The target was DNA-directed RNA polymerase subunit Rpo5 from a Candidatus Woesearchaeota archaeon.

Target sequence: MPKTIKIQDHILVPKHVLLTKEEAQALFSKYNITPSQMPMISAKDPAIKELNAEVGDVIKVLRNSQTEKDAVFFRIVKAD

Starting nanobody, numbered sequentially rather than by an antibody scheme: QVQLQESGGGSVQAGGSLRLSCVASGSIFSNLPMDWYRQAPGKQRELVAGILLLGTTYYGDFVKGRFTISRDNAKNTVYLQMDSLKPEDTAVYYCAAYEWRTPGSTRSYWGHGTQVTVSS

The two are predicted to dock like this:
């Protein structure tokens, strides 16, 4: 058991925020985004497994801001 | 061009309160997703709070109900009400806003930061 540690506890990883369906739809509509154009992330990805995301959900990713450009981006959840 | 200006920082004793403001100007649309971050010396910048397009909010785990983000779309201003402040909250606080460039990608704009100092 000592060698089984949740990856989030040991890594300064980017924050992942699960958008509500309403916020995701509003975002798509405001910016005329087609969901198929978005980068994807697996529902099984360790970074989002605690969020209980479903296929089609949108994840906001907050990266380390040491590099100023593209500190935030969005991905859509796909089946593995 | 988007410009962000934070204000409201300062020094307070532990247990005190401060209200930060972030005013956005330039070509940014009102009600854009906006976040507050903080950075203490020697630490990485970390998320404090965020507010999404329809007003949905989220907070970093350390906030534990002590801070509240809000927005006044008519003034292009986002607020961070900070209550029950602790010395560990001492940091420079930055607001950030995002403008979409392509699907799935954004351009980030950052303020200069406002210092918050909490003494015991």
């Amino acid at each position: 058991m000592p060698k089984t540690i949740k990856i989030q506890d040991h890594i300064l990883v980017p924050k992942h925020v699960l958008l509500t369906k309403e916020e995701a739809q509003a975002l798509f509509s405001k910016y005329n985004i087609t969901p198929s154009q978005m980068p994807m992330i697996s529902a099984k990805d360790p970074a989002i497994k605690e969020l209980n995301a479903e296929v089609g959900d949108v994840i906001k990713v907050l990266r380390n801001s040491q590099t100023e450009k593209d500190a935030v981006f969005f991905r859509i959840v796909k089946a593995d | 061009q988007v410009q962000l200006q934070e204000s409201g920082g300062g020094s307070v004793q532990a247990g005190g309160s401060l209200r930060l403001s972030c005013v956005a100007s330039g070509s940014i649309f009102s009600n854009l997703p906006m976040d507050w971050y903080r950075q203490a010396p020697g630490k990485q910048r970390e998320l404090v709070a965020g507010i999404l397009l329809l007003g949905t909010t989220y907070y970093g785990d350390f906030v534990k109900g002590r801070f509240t983000i809000s927005r006044d779309n008519a003034k292009n201003t986002v607020y961070l009400q900070m209550d029950s402040l602790k010395p560990e909250d001492t940091a420079v606080y930055y607001c950030a806003a995002y403008e979409w460039r392509t699907p799935g990608s954004t351009r980030s704009y950052w303020g200069h930061g406002t210092q918050v100092t909490v003494s015991s």

All structures and effects described here were computed with a structural model and remain plausible but untested predictions.

The first variant combined L53→W and G55→Y and scored far below the starting design, which remained the incumbent. Both CDR2 residues had hydrogen-bonded through their backbones to target E23, and L53 had also rested against target A26 and K30. The variant could not be placed reliably, so its contacts were unknown. Two large rings may have crowded a loop that lay close to the target helix.

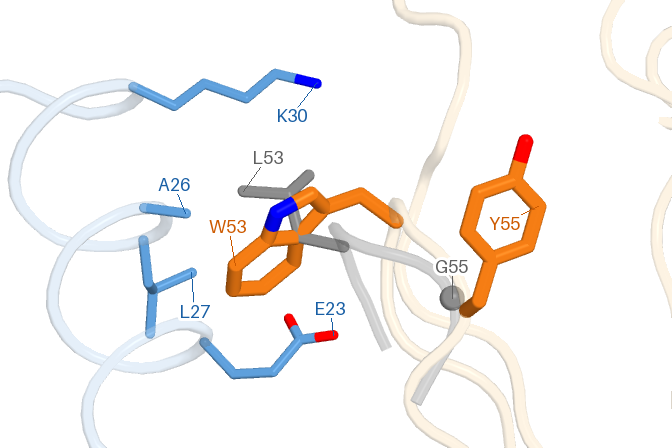
L53→W and G55→Y overlaid on the incumbent's pose near target E23, A26, L27 and K30, with old side chains gray, new ones orange and target residues blue. The close-ups each come from a single predicted structure, whose polar contacts are dashed; the text counts only contacts that most of the models share.

D35→F with T56→N was strongly disfavored by the calculation. Binder D35, in CDR1, had formed a salt bridge with target K60, while T56, in CDR2, had hydrogen-bonded to target E23 through both backbone and side chain. No dependable pose emerged. Phenylalanine cannot pair with a charge, and asparagine places its polar atoms differently from threonine, so either edit could have been responsible.

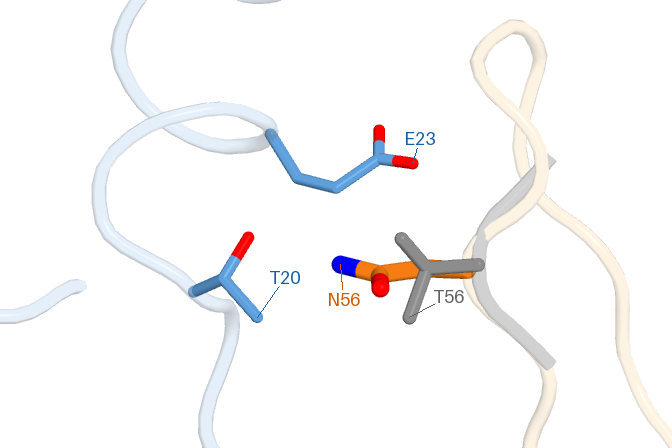
T56→N overlaid on the incumbent's pose, beside target T20 and E23.

Y58→W and W100→F together ranked far lower than the incumbent. In CDR2, Y58 had lain against target V17 and hydrogen-bonded to K60. In CDR3, W100 had covered a hydrophobic patch formed by target Y31, I33 and F74. Both positions stayed aromatic, yet the binding mode became uncertain, suggesting that at least one needed a particular ring shape or polar group.

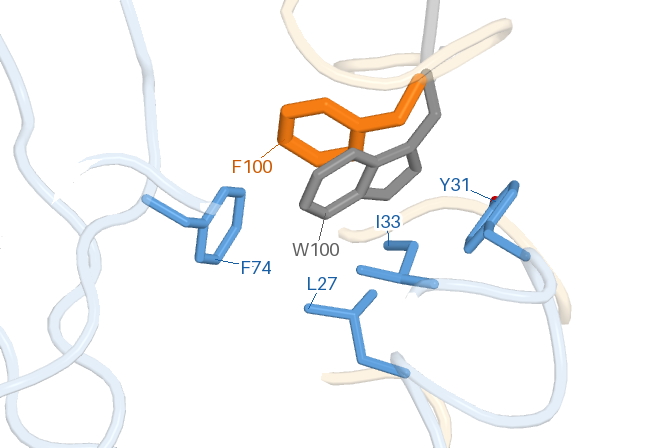
W100→F overlaid on the incumbent's pose, among target L27, Y31, I33 and F74.

L53→P with T106→S was predicted to weaken binding greatly. Binder T106, in CDR3, had only grazed target D70 and V72 through F74, whereas L53 had bonded to target E23 through its backbone. The new contacts could not be established. Proline lacks the amide hydrogen that a carboxylate accepts, making it the likelier culprit, though it was not tested alone.

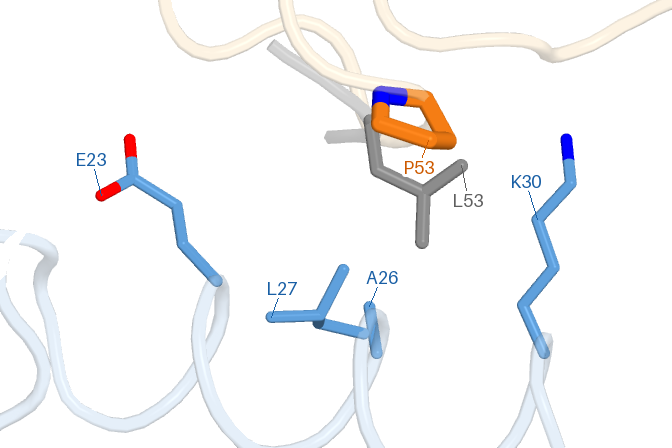
L53→P near target E23, A26, L27 and K30.

Pairing L53→W with L54→E was predicted to be strongly deleterious. Like its CDR2 neighbor, L54 had made a backbone hydrogen bond to target E23, and it had also nestled against E22, E23 and A26. The model found no convincing placement. Glutamate might have been repelled by the target's acidic pair, but tryptophan at 53 had already appeared in a low-ranking variant.

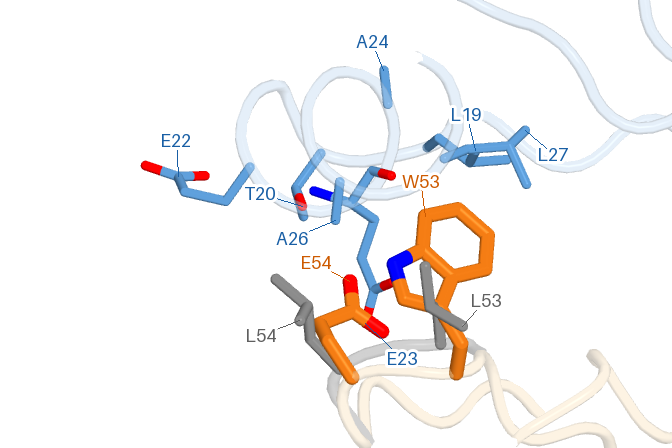
L53→W and L54→E overlaid on the incumbent's pose, with target L19, T20, E22, E23, A24, A26 and L27.

The variant carrying L32→P and L54→F scored far below the incumbent. L32, in CDR1, had only brushed target K30 and Y31, while L54 had sat directly on the helix bearing E23. The resulting pose was unreliable. Proline could have reshaped CDR1, or the rigid ring could have fitted the helix less well than leucine.

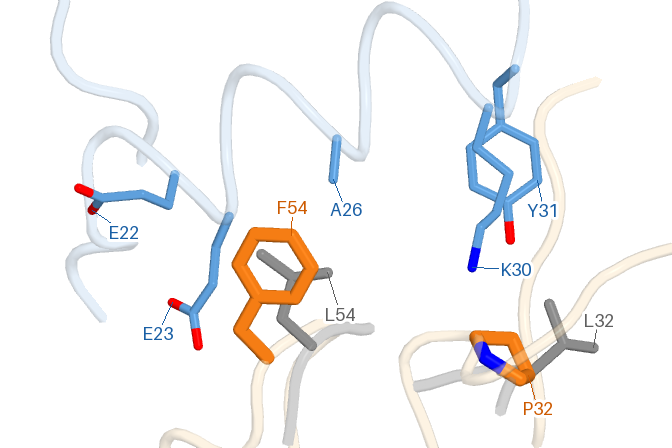
L54→F and L32→P near target E22, E23, A26, K30 and Y31.

L32→I with L54→Y also ranked much lower, leaving no trustworthy contacts to compare. Because the edit at the peripheral binder position 32 was conservative, suspicion fell more on the ring that replaced L54 against target E22, E23 and A26.

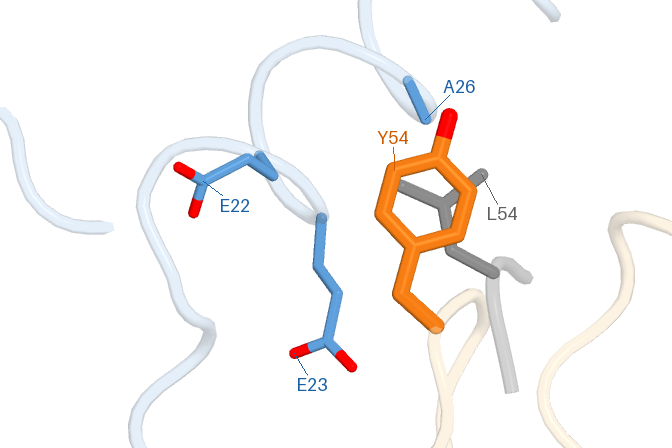
L54→Y beside target E22, E23 and A26.

The combination of L52→F, L54→A and W100→L was heavily disfavored. L52, in CDR2, had leaned on target L19 and E23, and the variant's placement was unresolved. Besides enlarging that residue, the edits shrank the side chains covering the target helix and the Y31, I33 and F74 patch, plausibly sacrificing buried surface at both.

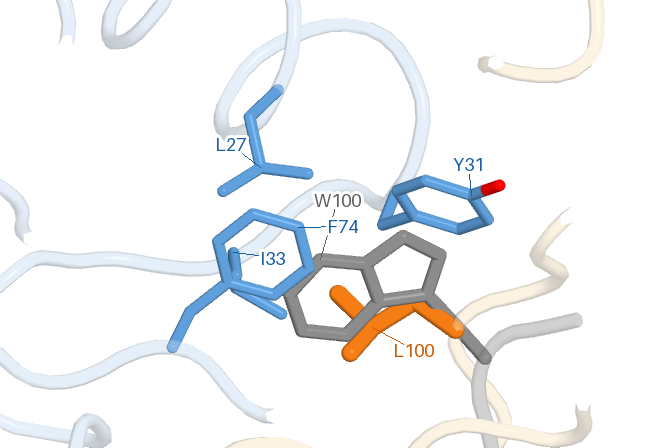
W100→L among target L27, Y31, I33 and F74.

F29→W, L52→F and T56→P were together predicted to weaken binding sharply. F29, in CDR1, had touched target K30, and L52 and T56 had both met target E23. No pose could be trusted. Proline removed both the hydroxyl and the amide hydrogen at 56, a plausible cost, although the two larger side chains may have contributed.

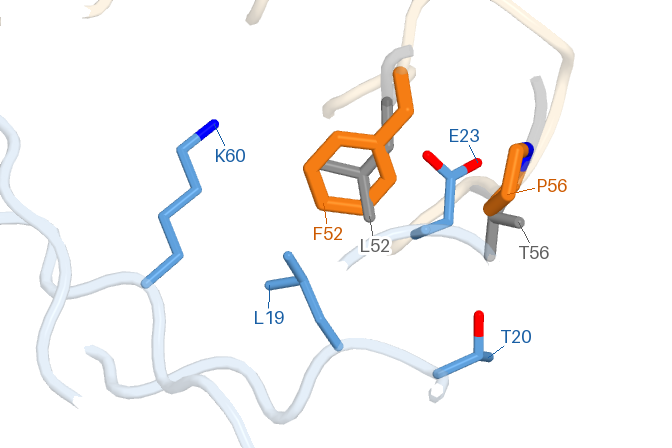
L52→F and T56→P overlaid on the incumbent's pose, near target L19, T20, E23 and K60.

T56→S with W100→Y scored far above the starting design and became the incumbent. S56 kept threonine's hydrogen bonds to target E23, added one to the backbone of target K3, and lay against K3 and I5. Y100 covered target Y31, I33 and F74, as tryptophan had. Further along CDR3, G104 gained a backbone-to-backbone hydrogen bond with target F74, and T106 settled against target V72. The smaller side chains may have preserved the existing chemistry while letting the loops seat more closely, but neither edit could be credited separately.

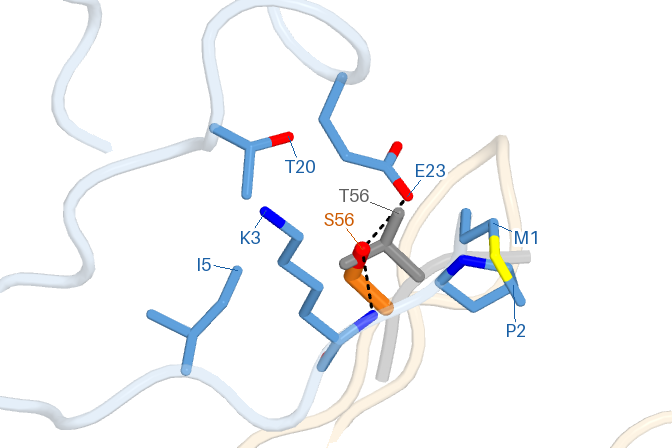
T56→S with target M1, P2, K3, I5, T20 and E23.

M34→V with P103→S was predicted to be beneficial, and both edits were carried forward. Position 34, in CDR1, had no consistent target contact before or after, and S103, in CDR3, skimmed target Q37 and P39 just as proline had by then. The contacts did not explain the gain.

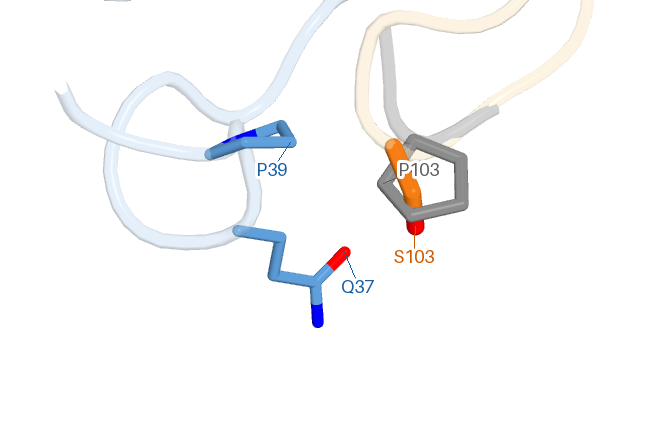
P103→S near target Q37 and P39.

F29→Y, E99→R and S103→K together ranked higher still, giving a new incumbent. Binder position 29 no longer touched the target steadily with either residue, and position 99, in CDR3, stayed at the fringe of target Y31. K103 lightly touched target M38 as well as Q37 and P39. The clearer changes were indirect: binder R101 gained a salt bridge with target D70, and S108 a hydrogen bond to the backbone of target A71, while framework Q44 lost its hydrogen bond to target N64. A more positive CDR3 may have shifted toward the target's acidic D70, though no single edit was isolated.

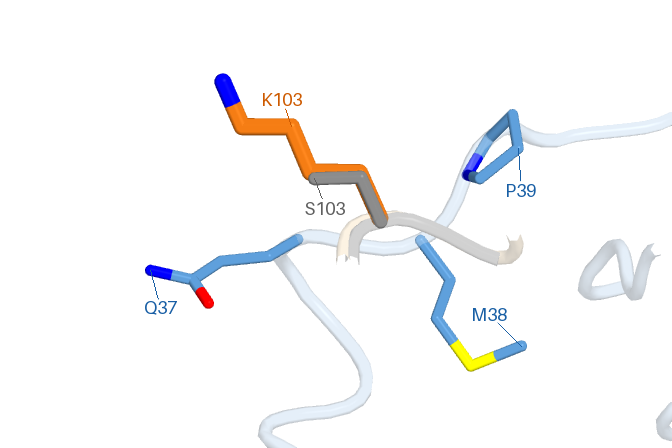
S103→K near target Q37, M38 and P39.

L52→V, S56→Y and G104→H were strongly disfavored as a set, and the variant had no reliable placement. Valine shortened the side chain facing target L19, and tyrosine put a ring where a small hydroxyl residue had engaged target E23. Histidine replaced the glycine whose backbone had paired with target F74, where a side chain may not have fitted.

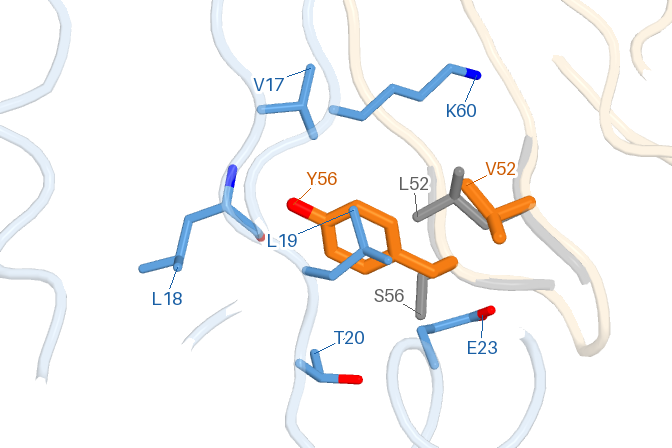
S56→Y and L52→V overlaid on the incumbent's pose, with target V17, L18, L19, T20, E23 and K60.

D35→S with R101→P scored far below the incumbent. Binder D35 had paired with target K60 and touched L62, while R101 had paired with target D70. Neither replacement could form a salt bridge, and proline also constrained the CDR3 backbone, which may explain why the pose became uncertain.

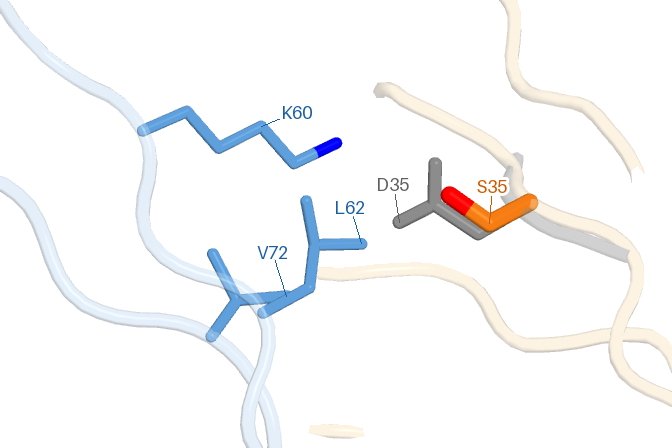
D35→S overlaid on the incumbent's pose, near target K60, L62 and V72.

D35→E with L54→I was predicted to be highly deleterious, and no dependable complex was obtained. Glutamate preserved the charge facing target K60 but lengthened the side chain. Isoleucine preserved hydrophobicity against target E22, E23 and A26 but branched nearer the backbone. At least one site therefore seemed to demand a precise shape as well as the appropriate chemistry.

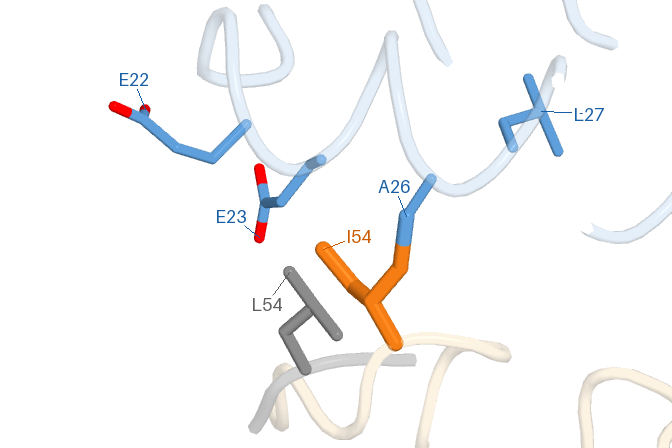
L54→I beside target E22, E23, A26 and L27.

L52→R with Y100→V ranked far lower than the incumbent, again without a credible pose. Arginine brought a long, charged side chain to the spot where leucine had met target L19 and E23. Valine was probably too small to cover target Y31, I33 and F74 as tyrosine had.

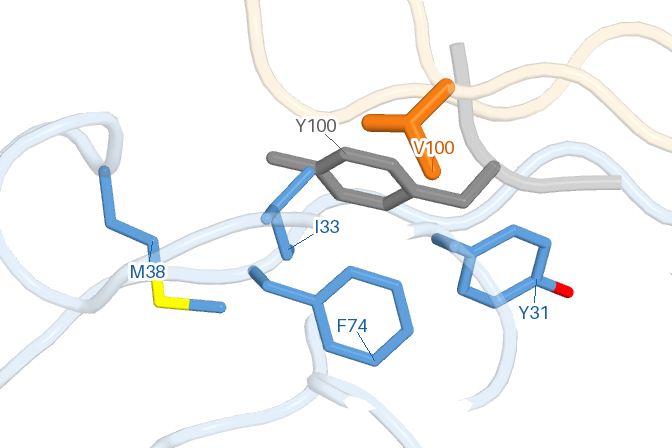
Y100→V among target Y31, I33, M38 and F74.

The best design overall was the incumbent established by F29→Y, E99→R and S103→K. Relative to the start, it carried F29→Y, M34→V, T56→S, E99→R, W100→Y and P103→K. It ranked far higher than the start, and its interface was predicted with confidence.

Final sequence: QVQLQESGGGSVQAGGSLRLSCVASGSIYSNLPVDWYRQAPGKQRELVAGILLLGSTYYGDFVKGRFTISRDNAKNTVYLQMDSLKPEDTAVYYCAAYRYRTKGSTRSYWGHGTQVTVSS

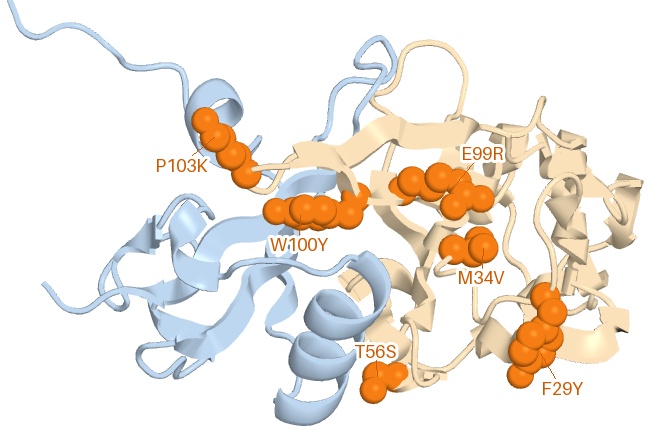
The final complex, with the target pale blue, the binder pale orange and side chains differing from the start as orange spheres.

The predictions favored a binder whose CDR2 wrapped around target E23, offering backbone hydrogen bonds from positions 53 through 56 and a small hydroxyl side chain at 56. They favored retaining G55 and the leucines at 52, 53 and 54, which covered target L19 and the helix from E22 to K30. Target K60 was best served by the short acid D35 and the hydroxyl of Y58.

In CDR3, the favored arrangement put tyrosine at 100 on the target's Y31, I33 and F74 patch, Y98 against K60, V72 and F74, and R101 opposite D70. Binder G104, T106 and S108 hydrogen-bonded to the target backbone between K69 and F74. The framework added polar contacts from Q39 and R45 to target S65 and Q66, and nonpolar ones from L47 and W110 to target K15 and A71, none of them tested by edits.

The calculations argued against bulky rings or proline at positions 52 through 56, aliphatic residues at 100, and replacing D35 or L54 even with close relatives. Peripheral positions 29, 34, 99 and 103 offered more freedom. Since every variant combined edits, these preferences were inferences from the overall pattern rather than verdicts on single residues.